The starting design is an 88-residue minibinder against a UBA domain-containing protein from Adineta steineri. All structures and binding changes described here are computational predictions, not experimental observations.

Target sequence, possibly one domain of the protein: MSMSDFYSCYQKTGQTFIEWKAELCEKMHHCGFTSSVHANKPREHALRDIYVMGIKSPKICQALLKEQNPDLETAEKIIQHD

Starting design: PRLRLRKAQAVDTPDGIVVYGLVVLFDDDDNVLTSRIIAVPLPRPARPDGVTTETVEARLPNGTRVRLVAEFDARERGVRLRVYRLPN

The two are predicted to dock like this:
Amino acid sequence: MSMSDFYSCYQKTGQTFIEWKAELCEKMHHCGFTSSVHANKPREHALRDIYVMGIKSPKICQALLKEQNPDLETAEKIIQHD
Amino acid sequence: PRLRLRKAQAVDTPDGIVVYGLVVLFDDDDNVLTSRIIAVPLPRPARPDGVTTETVEARLPNGTRVRLVAEFDARERGVRLRVYRLPN
């Protein structure tokens, strides 16, 4: 199982956020992340990035982009307000 | 270390098109070192069959410098995005 499986796992038509998050978390557990001095919490960072780039709803995607680098908690709040 | 680009969204605004790219850096063992979403704003082509291109330079969170080149082709209505690693 590779990191490209995780970064290719976009939200599918009809897939709820909860279902999609579960799939992403499952794929993340099979992948390696290397922490660096400049990047804390690499798993949370990766999950946030895929939420922004992979969310199905264009309205929610635009809302996430307007936040200018939201953290994971903020991104999830924006997604779940829909 | 390998640099990969993932393209997820081109957003049409009144001032032009913004292309967002997810850039991911992997180590030699295919572990994720870092990533960042980088925006490349493009002016809308003046002609309905024109092409616009723009370049931005950015840093990944670990300090790696990158250059993104975005191209929008009005005829094809296509977006192309390329990423290059720059020396620090």

The binder lays three strands against a largely helical surface. On strand 2, Tyr20, Leu22, Val24 and Phe26 cover a mostly nonpolar patch that includes target Met3, Tyr7, Met53 and Leu65. On strand 3, Val32 pairs its backbone with target loop residues Gly32 and Thr34, Ser35 hydrogen-bonds to target Asp49, and Ile37 rests on target Asp49, Val52 and Met53. Strand 1 adds a hydrogen bond from Arg6 to target Ser8.

## Mutant 1: Y20L

Leucine replaces Tyr20, which lies against target Met53 and Leu65. Predicted affinity decreases sharply. The mutant cannot be placed reliably on the target, perhaps because leucine, though hydrophobic, lacks the ring's reach and broad face. Tyr20 stays.

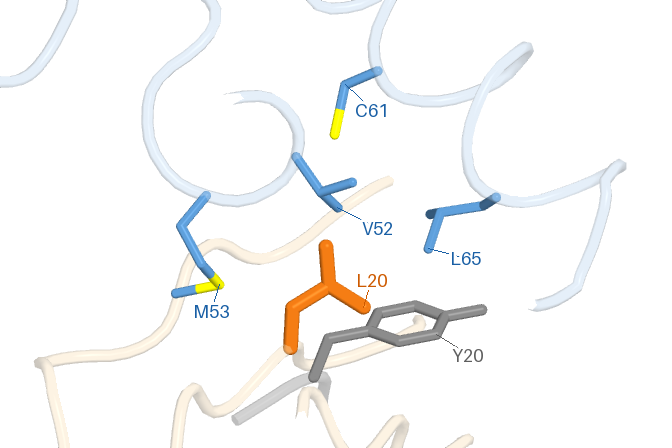
Y20L, with the old side chain in gray, the new one in orange, and target Val52, Met53, Cys61 and Leu65 in blue. These views use one predicted model apiece and draw its polar contacts as dashes; a bond that most other predictions lack is treated as absent in the text.

## Mutant 2: S35E

Ser35, which hydrogen-bonds to target Asp49 and has a backbone hydrogen bond with target His45, becomes glutamate. This is predicted to impair binding severely, and no dependable arrangement emerges. A longer, negative side chain would probably crowd and repel that aspartate.

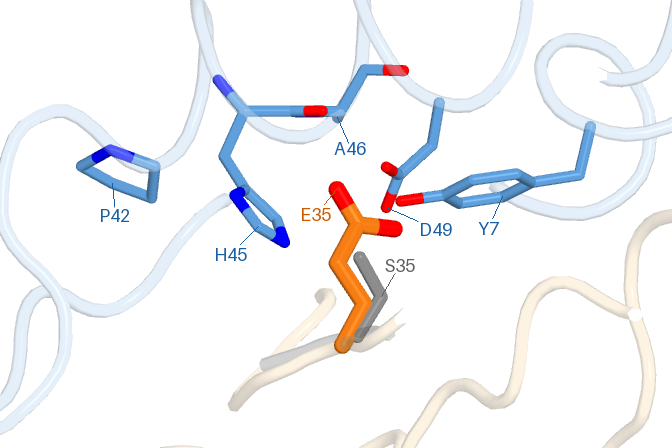
S35E overlaid on the earlier complex, with target Tyr7, Pro42, His45, Ala46 and Asp49.

## Mutant 3: R4Q and V11T

Both changes are on strand 1, where Arg4 has no lasting target contact and Val11 grazes target Gln62 and Leu65. Predicted affinity is essentially unchanged, and neither is kept. Thr11 still brushes Gln62, and binder Lys7 gains a hydrogen bond to the backbone of target Met53. These positions seem peripheral enough to accept neutral polar residues.

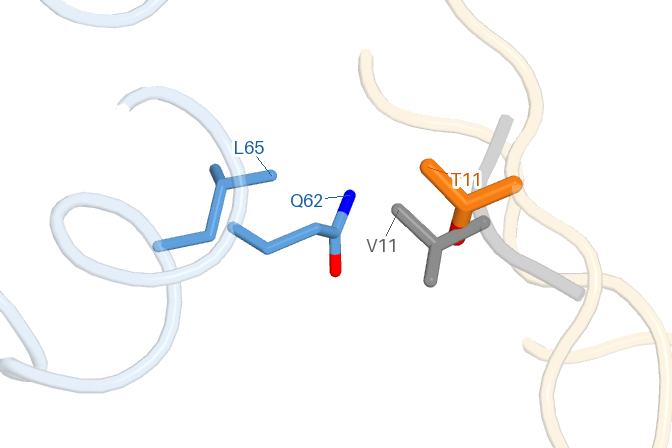
V11T beside target Gln62 and Leu65.

## Mutant 4: Q9V

Gln9 on strand 1, in light contact with target Met53 and Cys61, becomes valine. The mutant is expected to be a stronger binder and becomes the best design so far. Val9 settles against Met53, although binder Asn31 loses contact with target Phe33. A compact hydrocarbon probably suits this nonpolar surface better than a flexible amide.

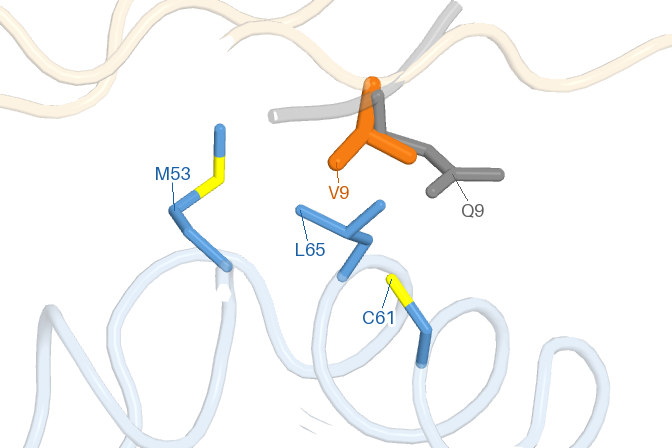
Q9V with target Met53, Cys61 and Leu65.

## Mutant 5: P41T

Threonine replaces Pro41, a strand 3 residue with no persistent target contact. The predicted effect is strongly negative. Thr41 makes none either, so contacts do not explain the result. Proline restricts the backbone and may help maintain the binder's shape.

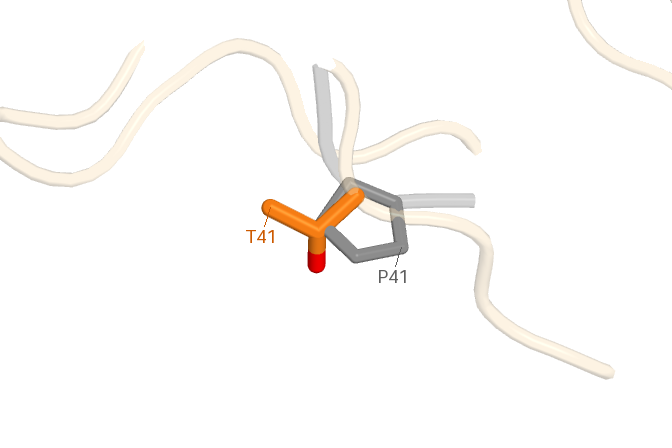
P41T, with no target residue near enough to draw.

## Mutant 6: L22K

Leu22 on strand 2 sits among target Tyr7, Asp49 and Met53. With lysine there, the mutant is expected to be a much weaker binder, and its placement is uncertain. Lysine could in principle pair with Asp49, but burying a charge between Tyr7 and Met53 probably costs more than that would repay.

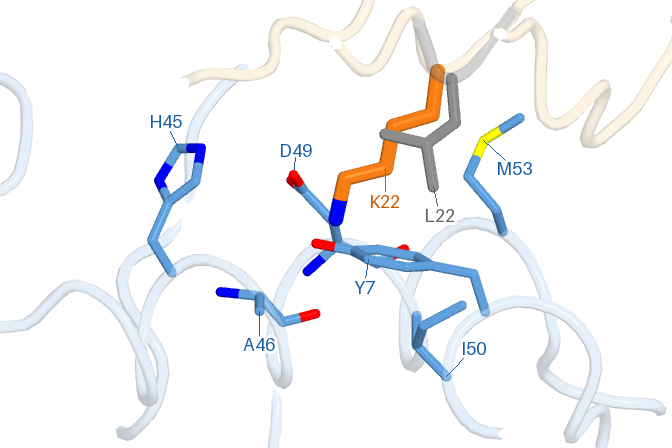
L22K overlaid on the earlier complex, with target Tyr7, Asp49, Ile50 and Met53.

## Mutant 7: L22V

The same leucine, touching target Tyr7, Asp49 and Met53, is now shortened to valine. Predicted affinity decreases greatly. The binder shifts, Val22 only skims target Val52, Met53 and Leu65, and binder Arg6 loses its hydrogen bonds to target Ser8 and Tyr10. With these neighbors, valine may be too short to hold the original seating.

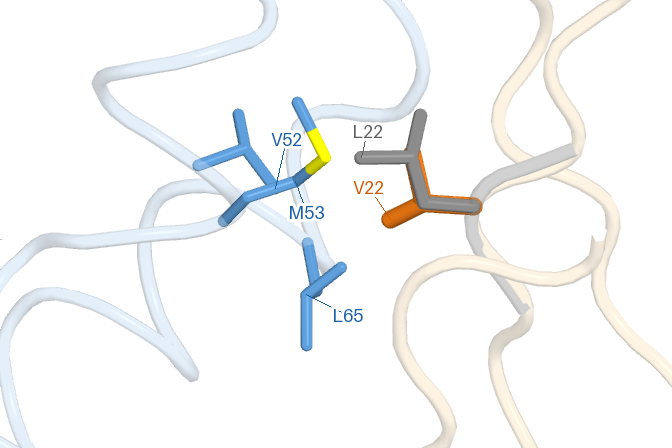
L22V with the binders superimposed, near target Val52, Met53 and Leu65.

## Mutant 8: K7Y

Tyrosine replaces binder Lys7, which leans on target Tyr10 and Met53 from strand 1. The change is predicted to impair binding greatly. The new ring merely grazes target Leu65, and the binder moves, separating its Val9 from target Met53. A rigid ring may not fit where flexible lysine does.

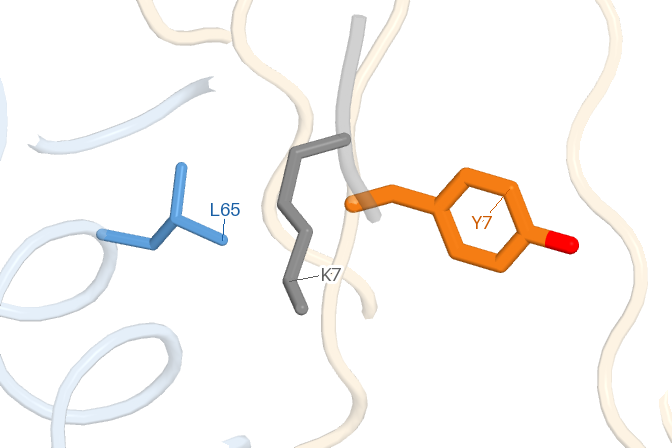
K7Y with the binders superimposed, near target Leu65.

## Mutant 9: V9A and V24K

Binder Val9 contacts target Met53, and Val24 contacts target Tyr7. Changing both has a large negative predicted effect. The binder slides toward target Lys66 and Gln68, leaving Ala9 and Lys24 with only glancing contacts. Lost nonpolar surface and an added charge could each contribute.

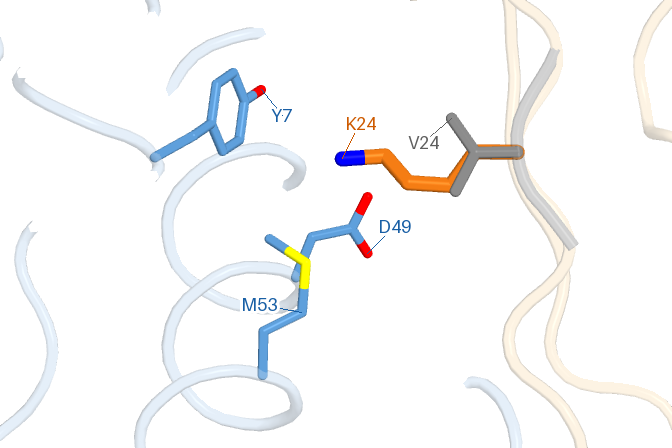
V24K with the binders superimposed, near target Tyr7, Asp49 and Met53.

## Mutant 10: R6V and V83T

Arg6 hydrogen-bonds to target Ser4 and Ser8, rests on target Tyr7 and has a backbone hydrogen bond with target Tyr10. Val83, on strand 6, has no regular target contact. Predicted affinity increases, and both changes join Q9V in the best design so far.

Val6 keeps the Tyr7 and Tyr10 contacts but gives up the serines, which suggests those hydrogen bonds are dispensable, as is common where water competes. Binder Pro61 also leaves target His38. Thr83 remains off the interface, but its contribution cannot be separated from that of Val6.

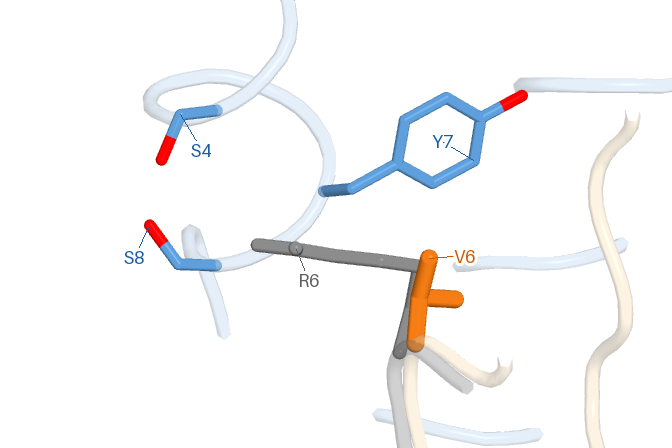
R6V with target Ser4, Tyr7 and Ser8.

## Mutant 11: V6A and R36N

Val6 touches target Tyr7 and Tyr10, while Arg36 on strand 3 has no stable target partner. This mutant is expected to be a weaker binder. Ala6 retains both contacts, and Asn36 brushes target Asp49. The contacts give no clear explanation, though alanine may cover less of the Tyr7 ring.

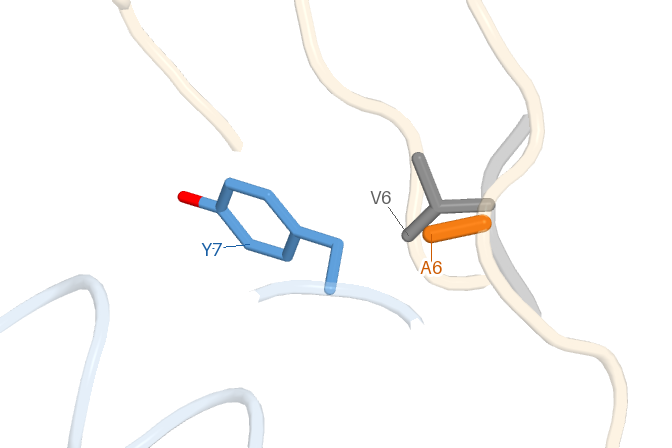
V6A beside target Tyr7.

## Mutant 12: L22I and F26L

On strand 2, Leu22 meets target Tyr7, Asp49 and Met53, and Phe26 meets target Met3 and Tyr7. The pair of changes is predicted to impair binding severely, leaving no trustworthy placement. Both new residues are hydrophobic, so shape is the likely problem: altered branching, a missing ring, or both.

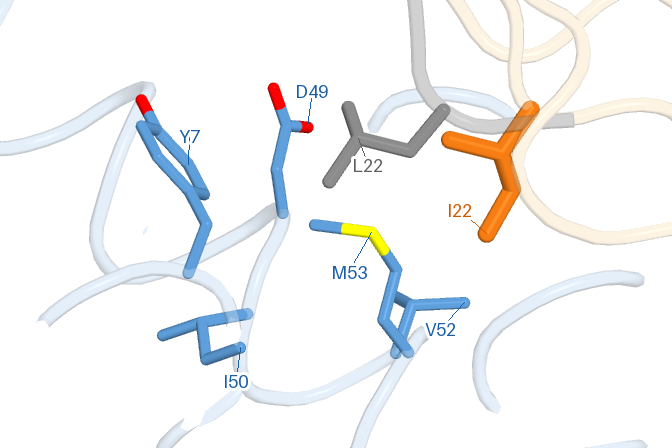
L22I with target Tyr7, Asp49, Ile50, Val52 and Met53.

## Mutant 13: V24I and D30S

Val24 lies on target Tyr7, and Asp30 on strand 3 just reaches target Met3. The predicted effect is negative. The binder shifts, with Ile24 grazing target Met53, Ser30 making no lasting contact and binder Val6 leaving target Tyr7. Isoleucine's extra carbon may crowd that tyrosine, although D30S could also be responsible.

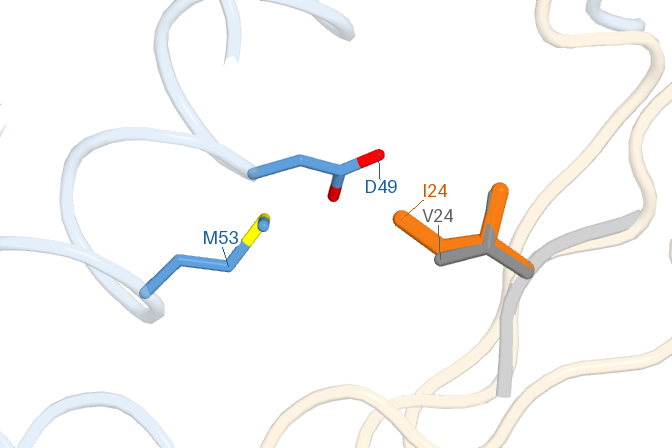
V24I with the binders superimposed, near target Asp49 and Met53.

## Mutant 14: K7G and L22V

Lys7 contacts target Tyr10 and Met53, and Leu22 contacts target Tyr7, Asp49 and Met53. Shrinking both is predicted to improve binding, making this the best design so far.

Gly7 scarcely meets Met53, while Val22 sits against Asp49 and Met53. Binder Val6 gains Met53 and loses its bond to Tyr10, and binder Val9 moves from Met53 to target Val52. Binder Asn31 regains target Phe33 as Phe26 leaves target Tyr7. Since L22V alone is strongly unfavorable in mutant 7, its effect depends on context. Removing the lysine may let the sheet settle around Met53, but R6V and V83T are also present now.

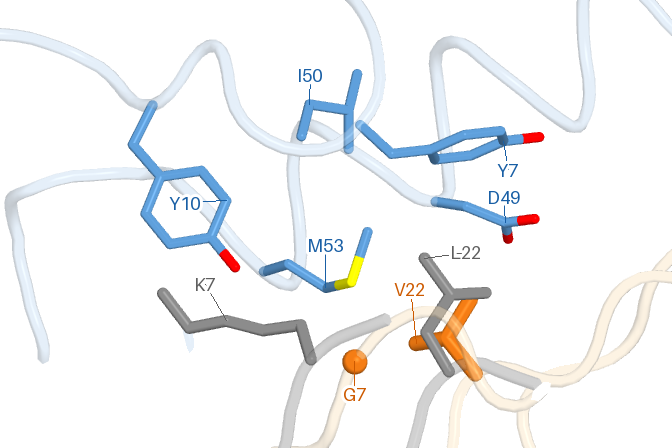
K7G and L22V with target Tyr7, Tyr10, Asp49, Ile50 and Met53.

## Mutant 15: V32Q and S35F

Binder Val32 pairs with the target loop and touches target Met3 and Phe33, while Ser35 hydrogen-bonds to target Asp49. Predicted affinity decreases steeply, and no reliable complex results. Phenylalanine adds bulk and cannot replace the serine's hydrogen bond, a plausible cause given S35E, though Gln32 may share the blame.

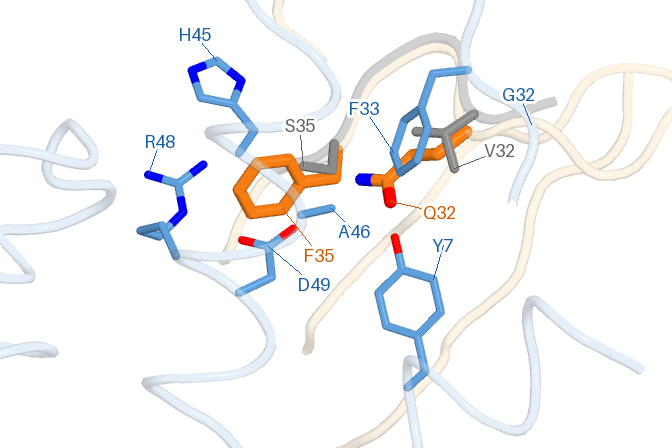
V32Q and S35F overlaid on the earlier complex, with target Gly32, Phe33, His45 and Asp49.

## Mutant 16: G7I and S35H

Gly7 is in slight contact with target Met53, and Ser35 bonds to target Asp49. With both enlarged, the mutant is expected to be a far weaker binder. It docks differently, with Ile7 on target Asp49 and Val52 and His35 on target Leu65. One or both sites probably lack room in the previous arrangement.

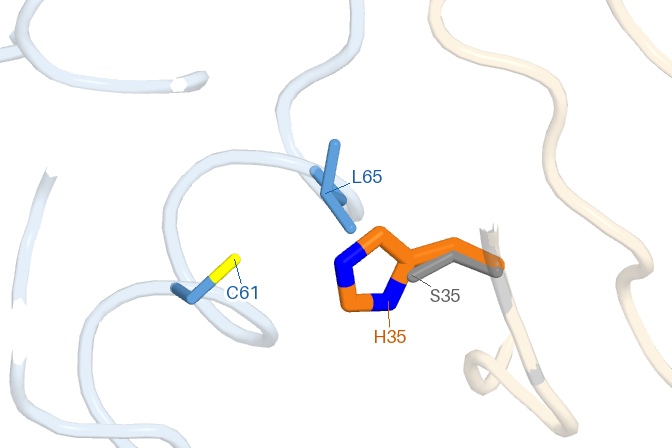
S35H with the binders superimposed, near target Cys61 and Leu65.

## Mutant 17: V32A and L33N

Binder Val32 touches target Met3 and Phe33, and its neighbor Leu33 rests on target Thr34. The predicted effect is neutral, and the changes are not carried forward. Ala32 loses Met3 but keeps Phe33 and the backbone pairing, while Asn33 still meets Thr34. Binder Asp27 gains a hydrogen bond to Thr34, though Val11 and Val24 lose packing. The tolerance may arise because the pairing relies on backbone atoms.

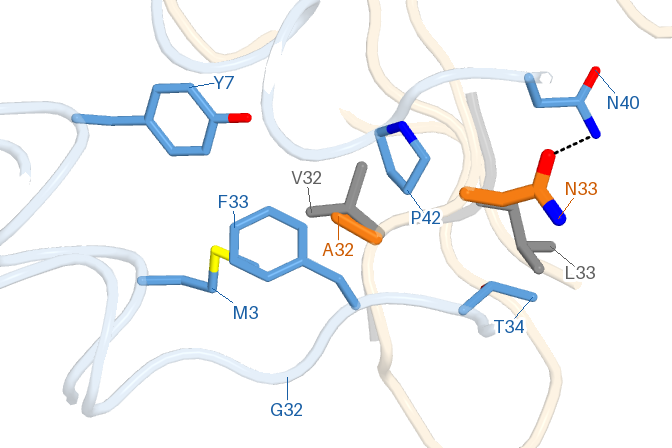
V32A and L33N with target Met3, Gly32, Phe33 and Thr34.

## Mutant 18: V32K and L33R

The same two residues, lying along target Gly32 to Thr34, become long and positively charged. Predicted affinity decreases. Lys32 forms a salt bridge with target Asp49 and a hydrogen bond to the backbone of target Pro42, which Arg33 brushes, but the loop pairing is gone. The new polar contacts apparently fail to make up for it.

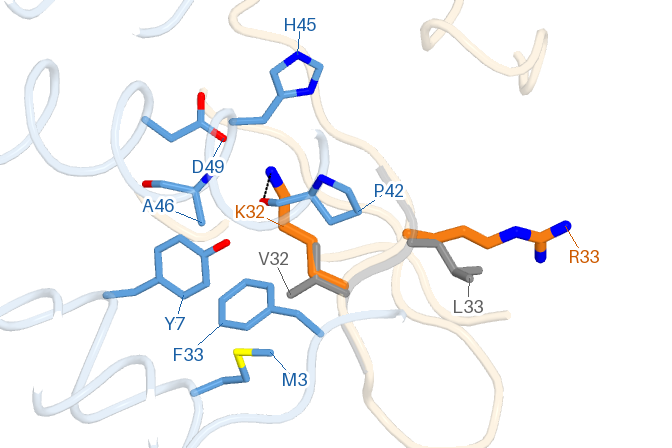
V32K and L33R with target Phe33, Pro42, Ala46 and Asp49.

## Mutant 19: V9I and I37T

Val9 lies against target Val52 and Leu65. Ile37 contacts target Arg48, Val52 and Asn69, with a backbone hydrogen bond to the last. The predicted effect is strongly negative, and the binder's position becomes uncertain. Both residues meet Val52, so extra bulk at one or a smaller, polar residue at the other may spoil their shared fit.

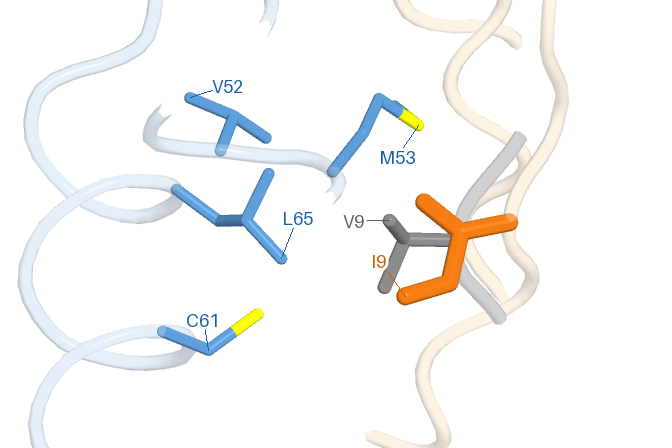
V9I with target Val52, Met53, Cys61 and Leu65.

## The resulting design

The best design overall is mutant 14, which carries R6V, K7G, Q9V, L22V and V83T. It is expected to be a much stronger binder than the starting design, and its interface is modelled with confidence.

Final sequence: PRLRLVGAVAVDTPDGIVVYGVVVLFDDDDNVLTSRIIAVPLPRPARPDGVTTETVEARLPNGTRVRLVAEFDARERGVRLRTYRLPN

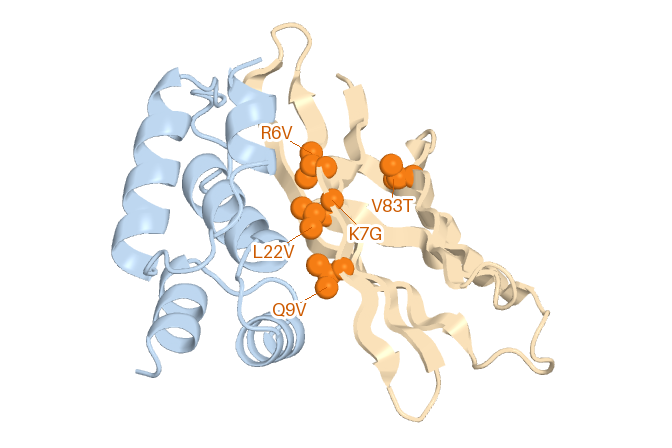
The whole final complex, with the target in pale blue, the binder in pale orange and the side chains that differ from the start as orange spheres.

## What this target wants

The predictions favor a closely fitted nonpolar face over target Met3, Tyr7, Val52, Met53 and Leu65. Binder valines at 6, 9, 22 and 24 form its middle, flanked by aromatic Tyr20 and Phe26 and by Ile37. Val22 is favored only in the design that also has Gly7 and Val6, so these are best treated as a set.

Two polar features complete the modelled interface: the small Ser35 bonded to target Asp49, and the backbone of binder residue 32 paired with target Gly32 and Thr34, where valine or alanine serves. The predictions argue against lysine at binder positions 22, 24 or 32, bulky residues at 7 or 35, and replacing Tyr20 or Pro41, although several of these warnings rest on paired changes. Even swaps between hydrophobic residues call for care, since this surface appears to select for shape as well as chemistry.